Mutations in a minibinder against small ribosomal subunit protein bS6

The target is small ribosomal subunit protein bS6 from Alphaproteobacteria.

Target sequence: MNKFEAVLLVSPEISNSQLNKELENFENLLANSKGKVINKENWGLKDLSFSIFNFKKAFYKYFQIEINGNEIKNLSKNLGQNDNILRHLFIRVEKHQELPTKLINEKE

Starting sequence of the 64-residue binder: MKEKDREKLIKIFREVVKEGGLSYDEIAEMVSEYPFSSKTASYLIKNLAEIFKDPKSFLESLEQ

All structures and binding outcomes described here are computational predictions, and none has been measured.

Trial 1 makes the mutation I45→V in the binder's third helix, where the isoleucine rests against target V7 and W43. Predicted affinity decreases, and the starting design is retained. Valine reaches the same residues, although binder E50 loses contact with target F50. With one carbon fewer, valine probably fills this hydrophobic patch less completely.

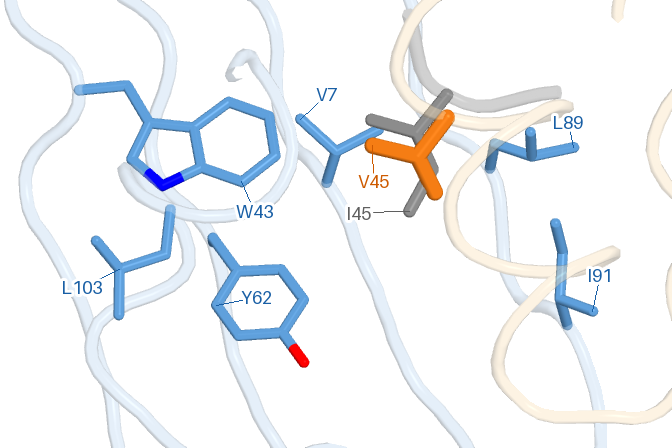
I45→V near target V7, W43 and L103, with the old side chain in gray, the new one in orange and target residues in blue. The close-ups each come from a single predicted structure, whose polar contacts are dashed; a bond that most other predictions lack is treated as absent in the text.

Trial 2 introduces A28→I in the second helix, at an alanine that only grazes target H88 and L89. Predicted affinity is essentially unchanged, so alanine stays. Isoleucine lies against target H88 and F90, and contacts form elsewhere with target R92 and E94. Binder E29, S32 and F36, however, lose their packing against target K73, F90 and I91, respectively, so the gains and losses may cancel.

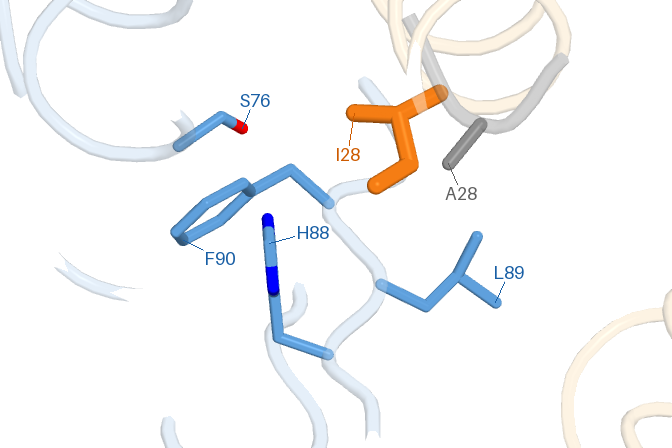
A28→I beside target H88, L89 and F90.

Trial 3 combines A41→F and E50→W in the third helix, where the alanine contacts target I91 and the glutamate target F50. The pair decreases predicted affinity and is dropped. Tryptophan keeps the F50 contact, and phenylalanine spreads across target E5, A6, V7, L89 and I91. Meanwhile, hydrogen bonds from binder F36 to target R92 and from binder S42 to target Q97 disappear. The added bulk may displace neighboring parts of the binder, though neither mutation is tested alone.

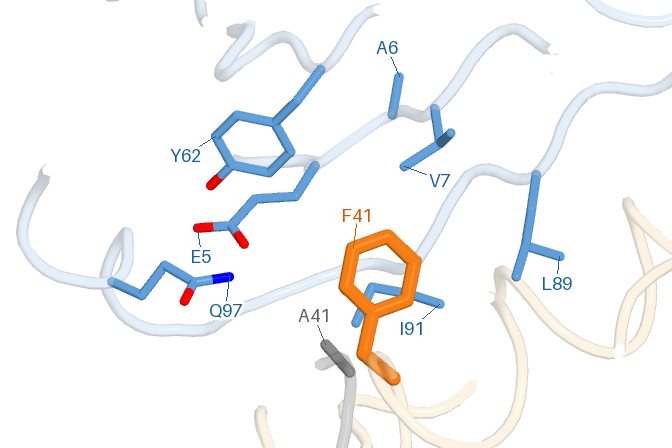
A41→F among target E5, V7, L89 and I91.

Trial 4 changes the same alanine, next to target I91, by the single mutation A41→M. Again predicted affinity decreases, and alanine is kept. Methionine reaches target E5 and Y62 as well as I91, but binder S42 loses its hydrogen bond to target Q97, and binder K46 its contact with target L103. Both variants with a large residue at position 41 lose that hydrogen bond, which suggests that a small one lets the helix sit close to the target's strands.

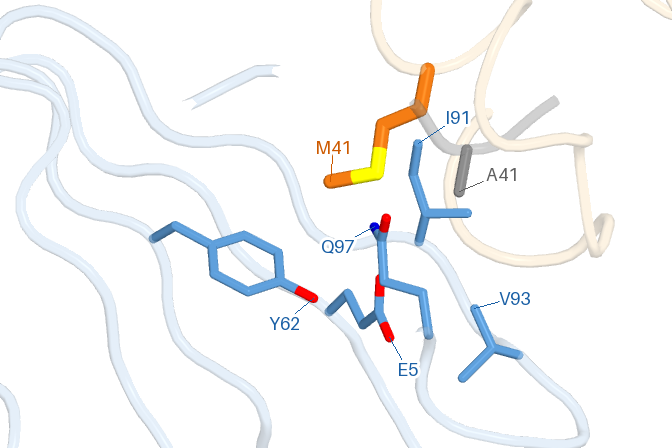
A41→M with target E5, Y62, I91 and Q97.

Trial 5 pairs E33→A in the second helix with F36→Y in the following loop. The glutamate makes only marginal contact with target K73 and R92, while the phenylalanine touches target I91 and shares a backbone hydrogen bond with R92. Predicted affinity stays about level, and neither mutation is adopted. Alanine gains a backbone hydrogen bond to target R92, and tyrosine keeps the old contacts and adds a backbone bond to target E94. These bonds require no particular side chain, and they bring no evident net benefit here.

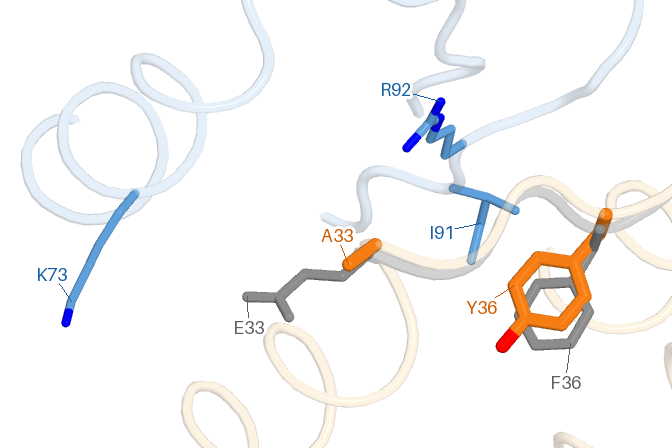
F36→Y and E33→A near target K73, I91 and R92.

Trial 6 tests K46→R in the third helix, where lysine lies along target L103 and forms a salt bridge with target E106. There is no appreciable change in predicted affinity, and lysine remains. Arginine preserves both interactions, although binder F52 loses contact with target L89. Either long, positively charged side chain appears to suit this site.

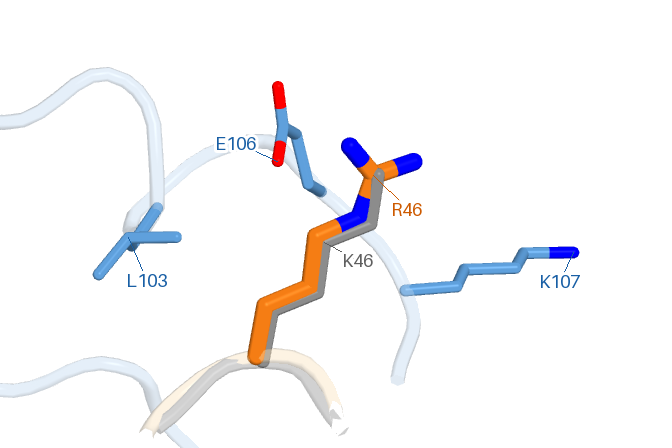
K46→R beside target L103 and E106.

Trial 7 makes A49→L and E50→K in the third helix. The alanine scarcely reaches target S49 and F50, and the glutamate rests against target F50. Predicted affinity increases, and this variant becomes the best design so far. Leucine contacts target L48 and F50, whereas lysine has no stable partner. Elsewhere, new contacts include a salt bridge from binder K2 to target E94, while some packing against target I91 and L89 is lost. Better coverage of the hydrophobic target loop by leucine is a plausible cause, but its effect is not separated from that of the charge reversal.

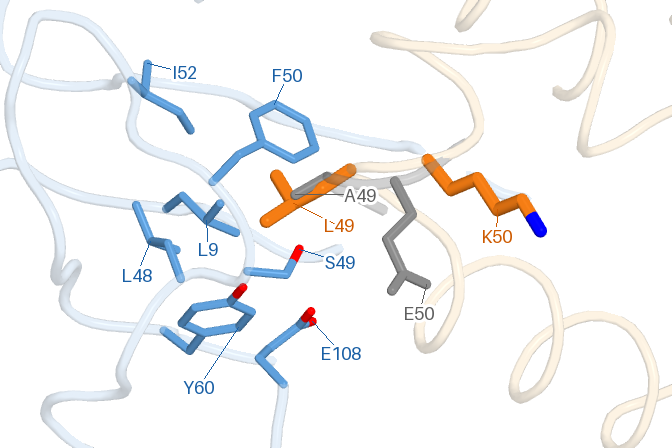
A49→L and E50→K with target L48, S49, F50 and I52.

Trial 8 adds K2→V, near the binder's N terminus, and the loop mutation F36→I. In the best design so far, the lysine pairs with target E94, and the phenylalanine's backbone bonds to target R92 and E94. The result is a decrease in predicted affinity, and both mutations are discarded. Valine finds no lasting contact. Isoleucine keeps the backbone bonds and touches target I91, but nearby binder P35 and S38 lose contacts with target E94 and K95. The missing salt bridge, a loop disturbed by a β-branched residue, or both could be responsible.

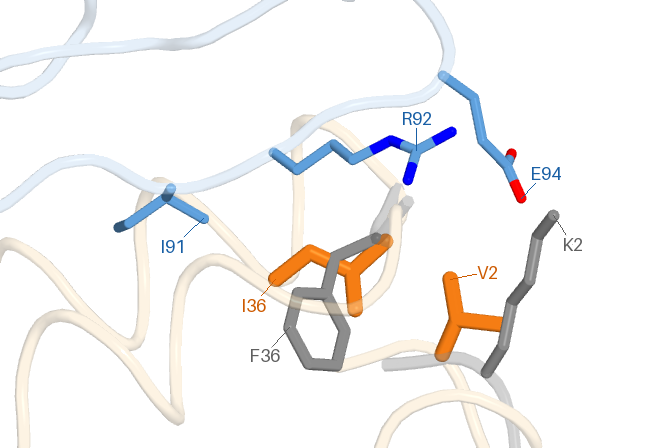
F36→I and K2→V near target I91, R92 and E94.

Trial 9 combines E29→L in the second helix with the reversion K50→E. The glutamate at position 29 touches target K73, and the lysine has no persistent target contact. Predicted affinity increases, so both mutations are carried forward together with binder L49. The new leucine lies against target I72, K73 and S76, and the restored glutamate hydrogen-bonds to target S49. Binder F52 regains target L89, while the binder K2 salt bridge is among the contacts lost. Leucine may cover the nonpolar parts of the target helix better, although the new hydrogen bond could also contribute.

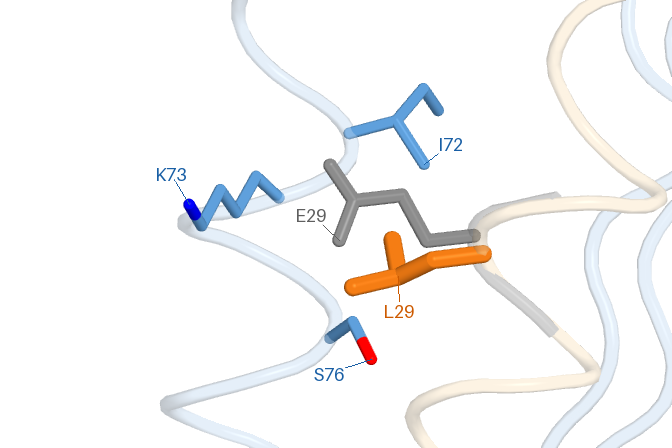
E29→L beside target I72, K73 and S76.

Trial 10 applies L29→P to the leucine that now contacts target I72, K73 and S76. Relative to the best design so far, predicted affinity decreases, and leucine is retained. Proline reaches only target S76, and despite some gains elsewhere, binder Y24 and E50 lose hydrogen bonds to target H88 and S49. Proline offers less reach and lacks a backbone amide hydrogen, so it probably both reduces packing and strains the second helix.

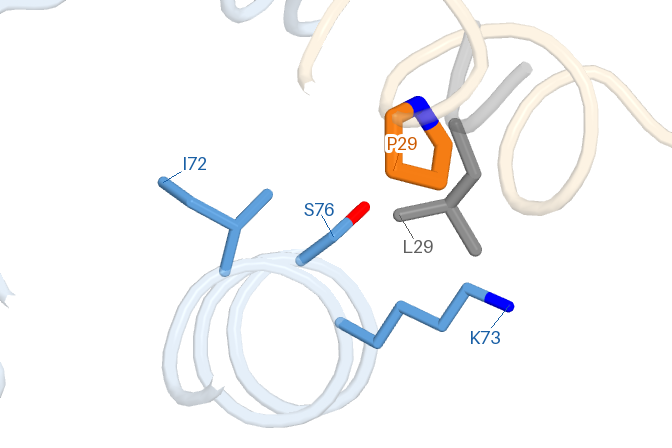
L29→P with target I72, K73 and S76.

Trial 11 tests F36→W at the loop residue whose backbone bonds to target R92 and E94. Predicted affinity is about the same, and phenylalanine stays. Tryptophan maintains those bonds and touches target I91, while binder A41 loses its own contact with I91. Every residue tried at position 36 preserves the backbone pairing, which suggests that its main contribution comes through the main chain.

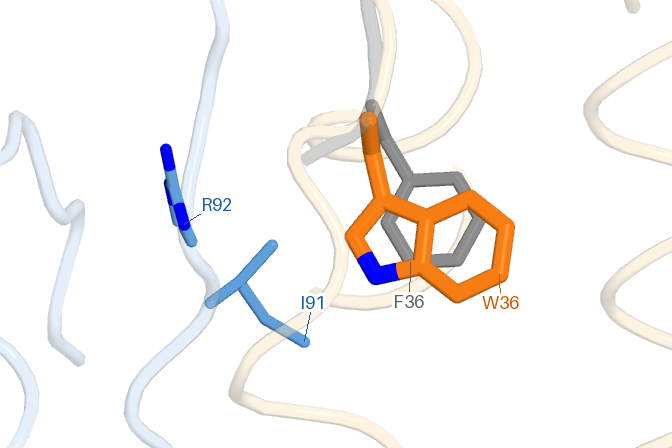
F36→W next to target I91 and R92.

Trial 12 makes L44→G and K46→V in the third helix. The leucine contacts target I91, and the lysine engages target L103 and E106. Together the mutations decrease predicted affinity, and neither is kept. Glycine hardly reaches target L89 and I91, and valine retains the L103 contact without the salt bridge to E106. Lost packing, lost charge pairing and the lower helix propensity of both replacements are all possible causes.

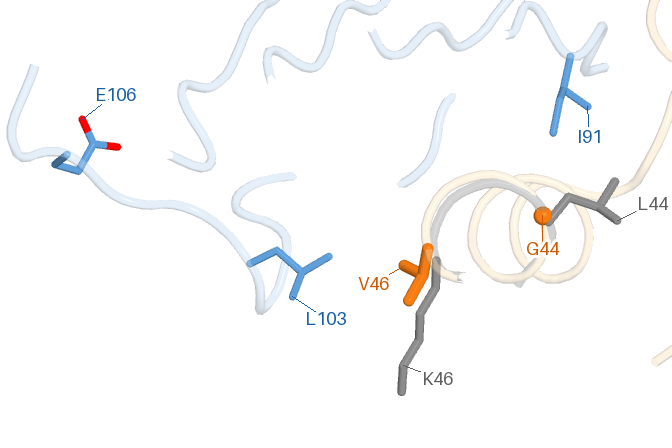
K46→V and L44→G with target I91, L103 and E106.

Trial 13 pairs L29→Y with S38→E, early in the third helix. The leucine sits against target I72, K73 and S76, and the serine against target Q97. Predicted affinity decreases sharply, leaving the best design so far in place. Tyrosine keeps target I72 and K73 but loses S76. Glutamate contacts target K95 and Q97, and binder S42 no longer hydrogen-bonds to Q97. Either larger side chain may fit poorly, but these modest contact changes do not explain the size of the drop.

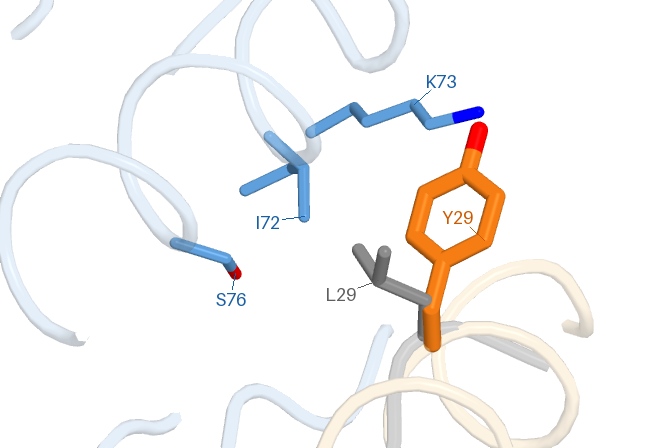
L29→Y near target I72, K73 and S76.

Trial 14 introduces Y24→F in the second helix, where tyrosine contacts target R87 and H88 and hydrogen-bonds to the H88 backbone. Predicted affinity holds roughly steady, and the mutation is not adopted. Phenylalanine keeps only the R87 contact, while binder E33 gains a backbone hydrogen bond to target R92. The tyrosine hydroxyl seems to add little, or its loss is offset.

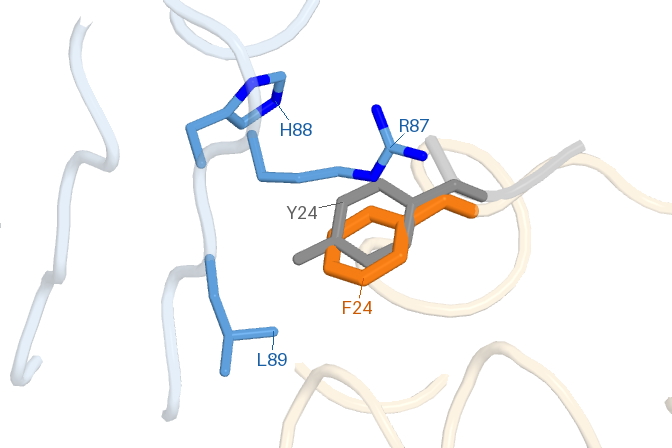
Y24→F beside target R87, H88 and L89.

Trial 15 combines K4→Y in the first helix with L48→R in the third. The lysine forms a salt bridge with target E94, and the leucine touches target L89. A large decrease in predicted affinity follows, and the pair is set aside. Tyrosine makes no stable contact, while arginine keeps target L89 and forms a salt bridge with target E108. Binder Y24 and S32 lose their contacts with target H88 and F90. Placing a charge against a hydrophobic surface may cost more than the new salt bridge returns, though the loss of binder K4 may also matter.

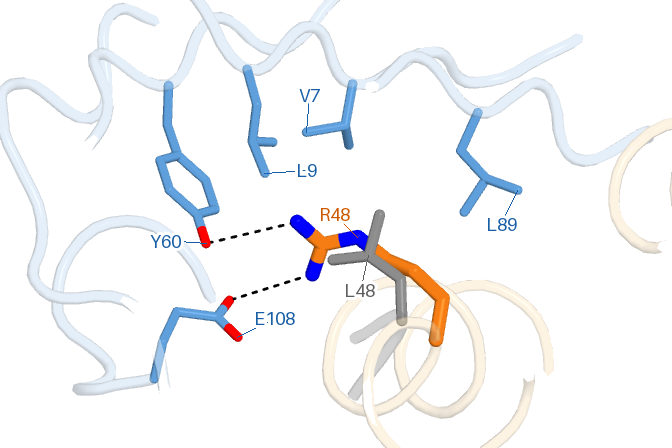
L48→R among target V7, L9, L89 and E108.

Trial 16 changes that same binder leucine, in contact with target L89, by L48→H alone. Predicted affinity increases, and the mutation is kept. Histidine contacts both target L9 and L89, and binder L49 and E50 gain packing against target I52 and S49. The contacts with target H88 and F90 lost in trial 15 are lost here too, so they are unlikely to explain that earlier drop alone. A flat, largely uncharged ring may fit this surface better than leucine without bringing the full charge of arginine.

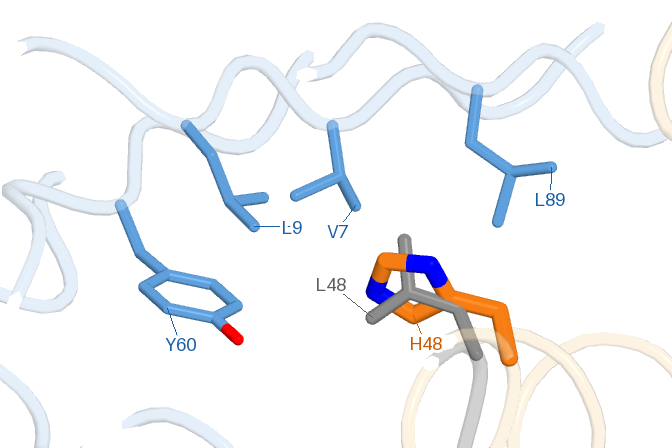
L48→H among target V7, L9, Y60 and L89.

The best design overall is that of trial 16, which differs from the start by E29→L, L48→H and A49→L. Its predicted affinity is far higher than that of the starting design, and its interface is modelled with confidence.

Final sequence: MKEKDREKLIKIFREVVKEGGLSYDEIALMVSEYPFSSKTASYLIKNHLEIFKDPKSFLESLEQ

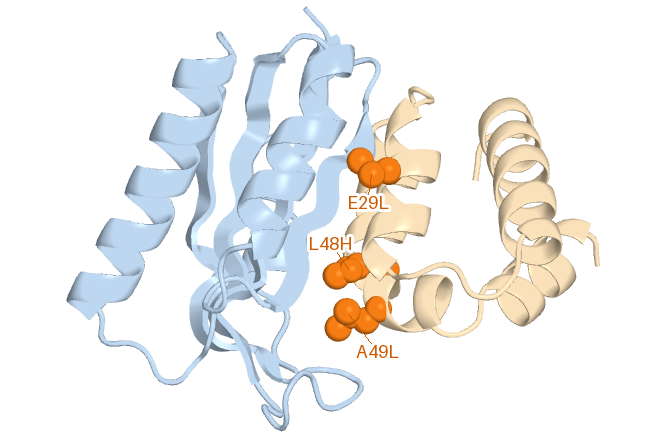
The whole final complex, with the target in pale blue, the binder in pale orange and the side chains that differ from the start as orange spheres.

The predictions favor a binder whose third helix fits closely over the target's hydrophobic strands and the adjoining loop. In that helix they favor a small residue at position 41 and leucine at 44 against target I91, isoleucine at 45 against target V7 and W43, histidine at 48 against target L9 and L89, and leucine at 49 against target L48, F50 and I52. Leucine at binder position 29 extends the interface to target I72 and K73. The support for leucine at 44 and 49, and for leucine over glutamate at 29, comes only from paired mutations.

Around this core, the favored designs keep backbone pairing from position 36, where any of the aromatic residues tried is tolerated, to target R92 and E94. They also keep lysine at position 4 near target E94 and lysine or arginine at 46 near target E106. The predictions disfavor bulk at position 41, valine at 45 and proline at 29, as well as the combinations L44→G with K46→V, K2→V with F36→I and, most strongly, L29→Y with S38→E and K4→Y with L48→R. Added contacts alone do not reliably increase predicted affinity, so each side chain is best judged together with the neighboring interactions it preserves or displaces.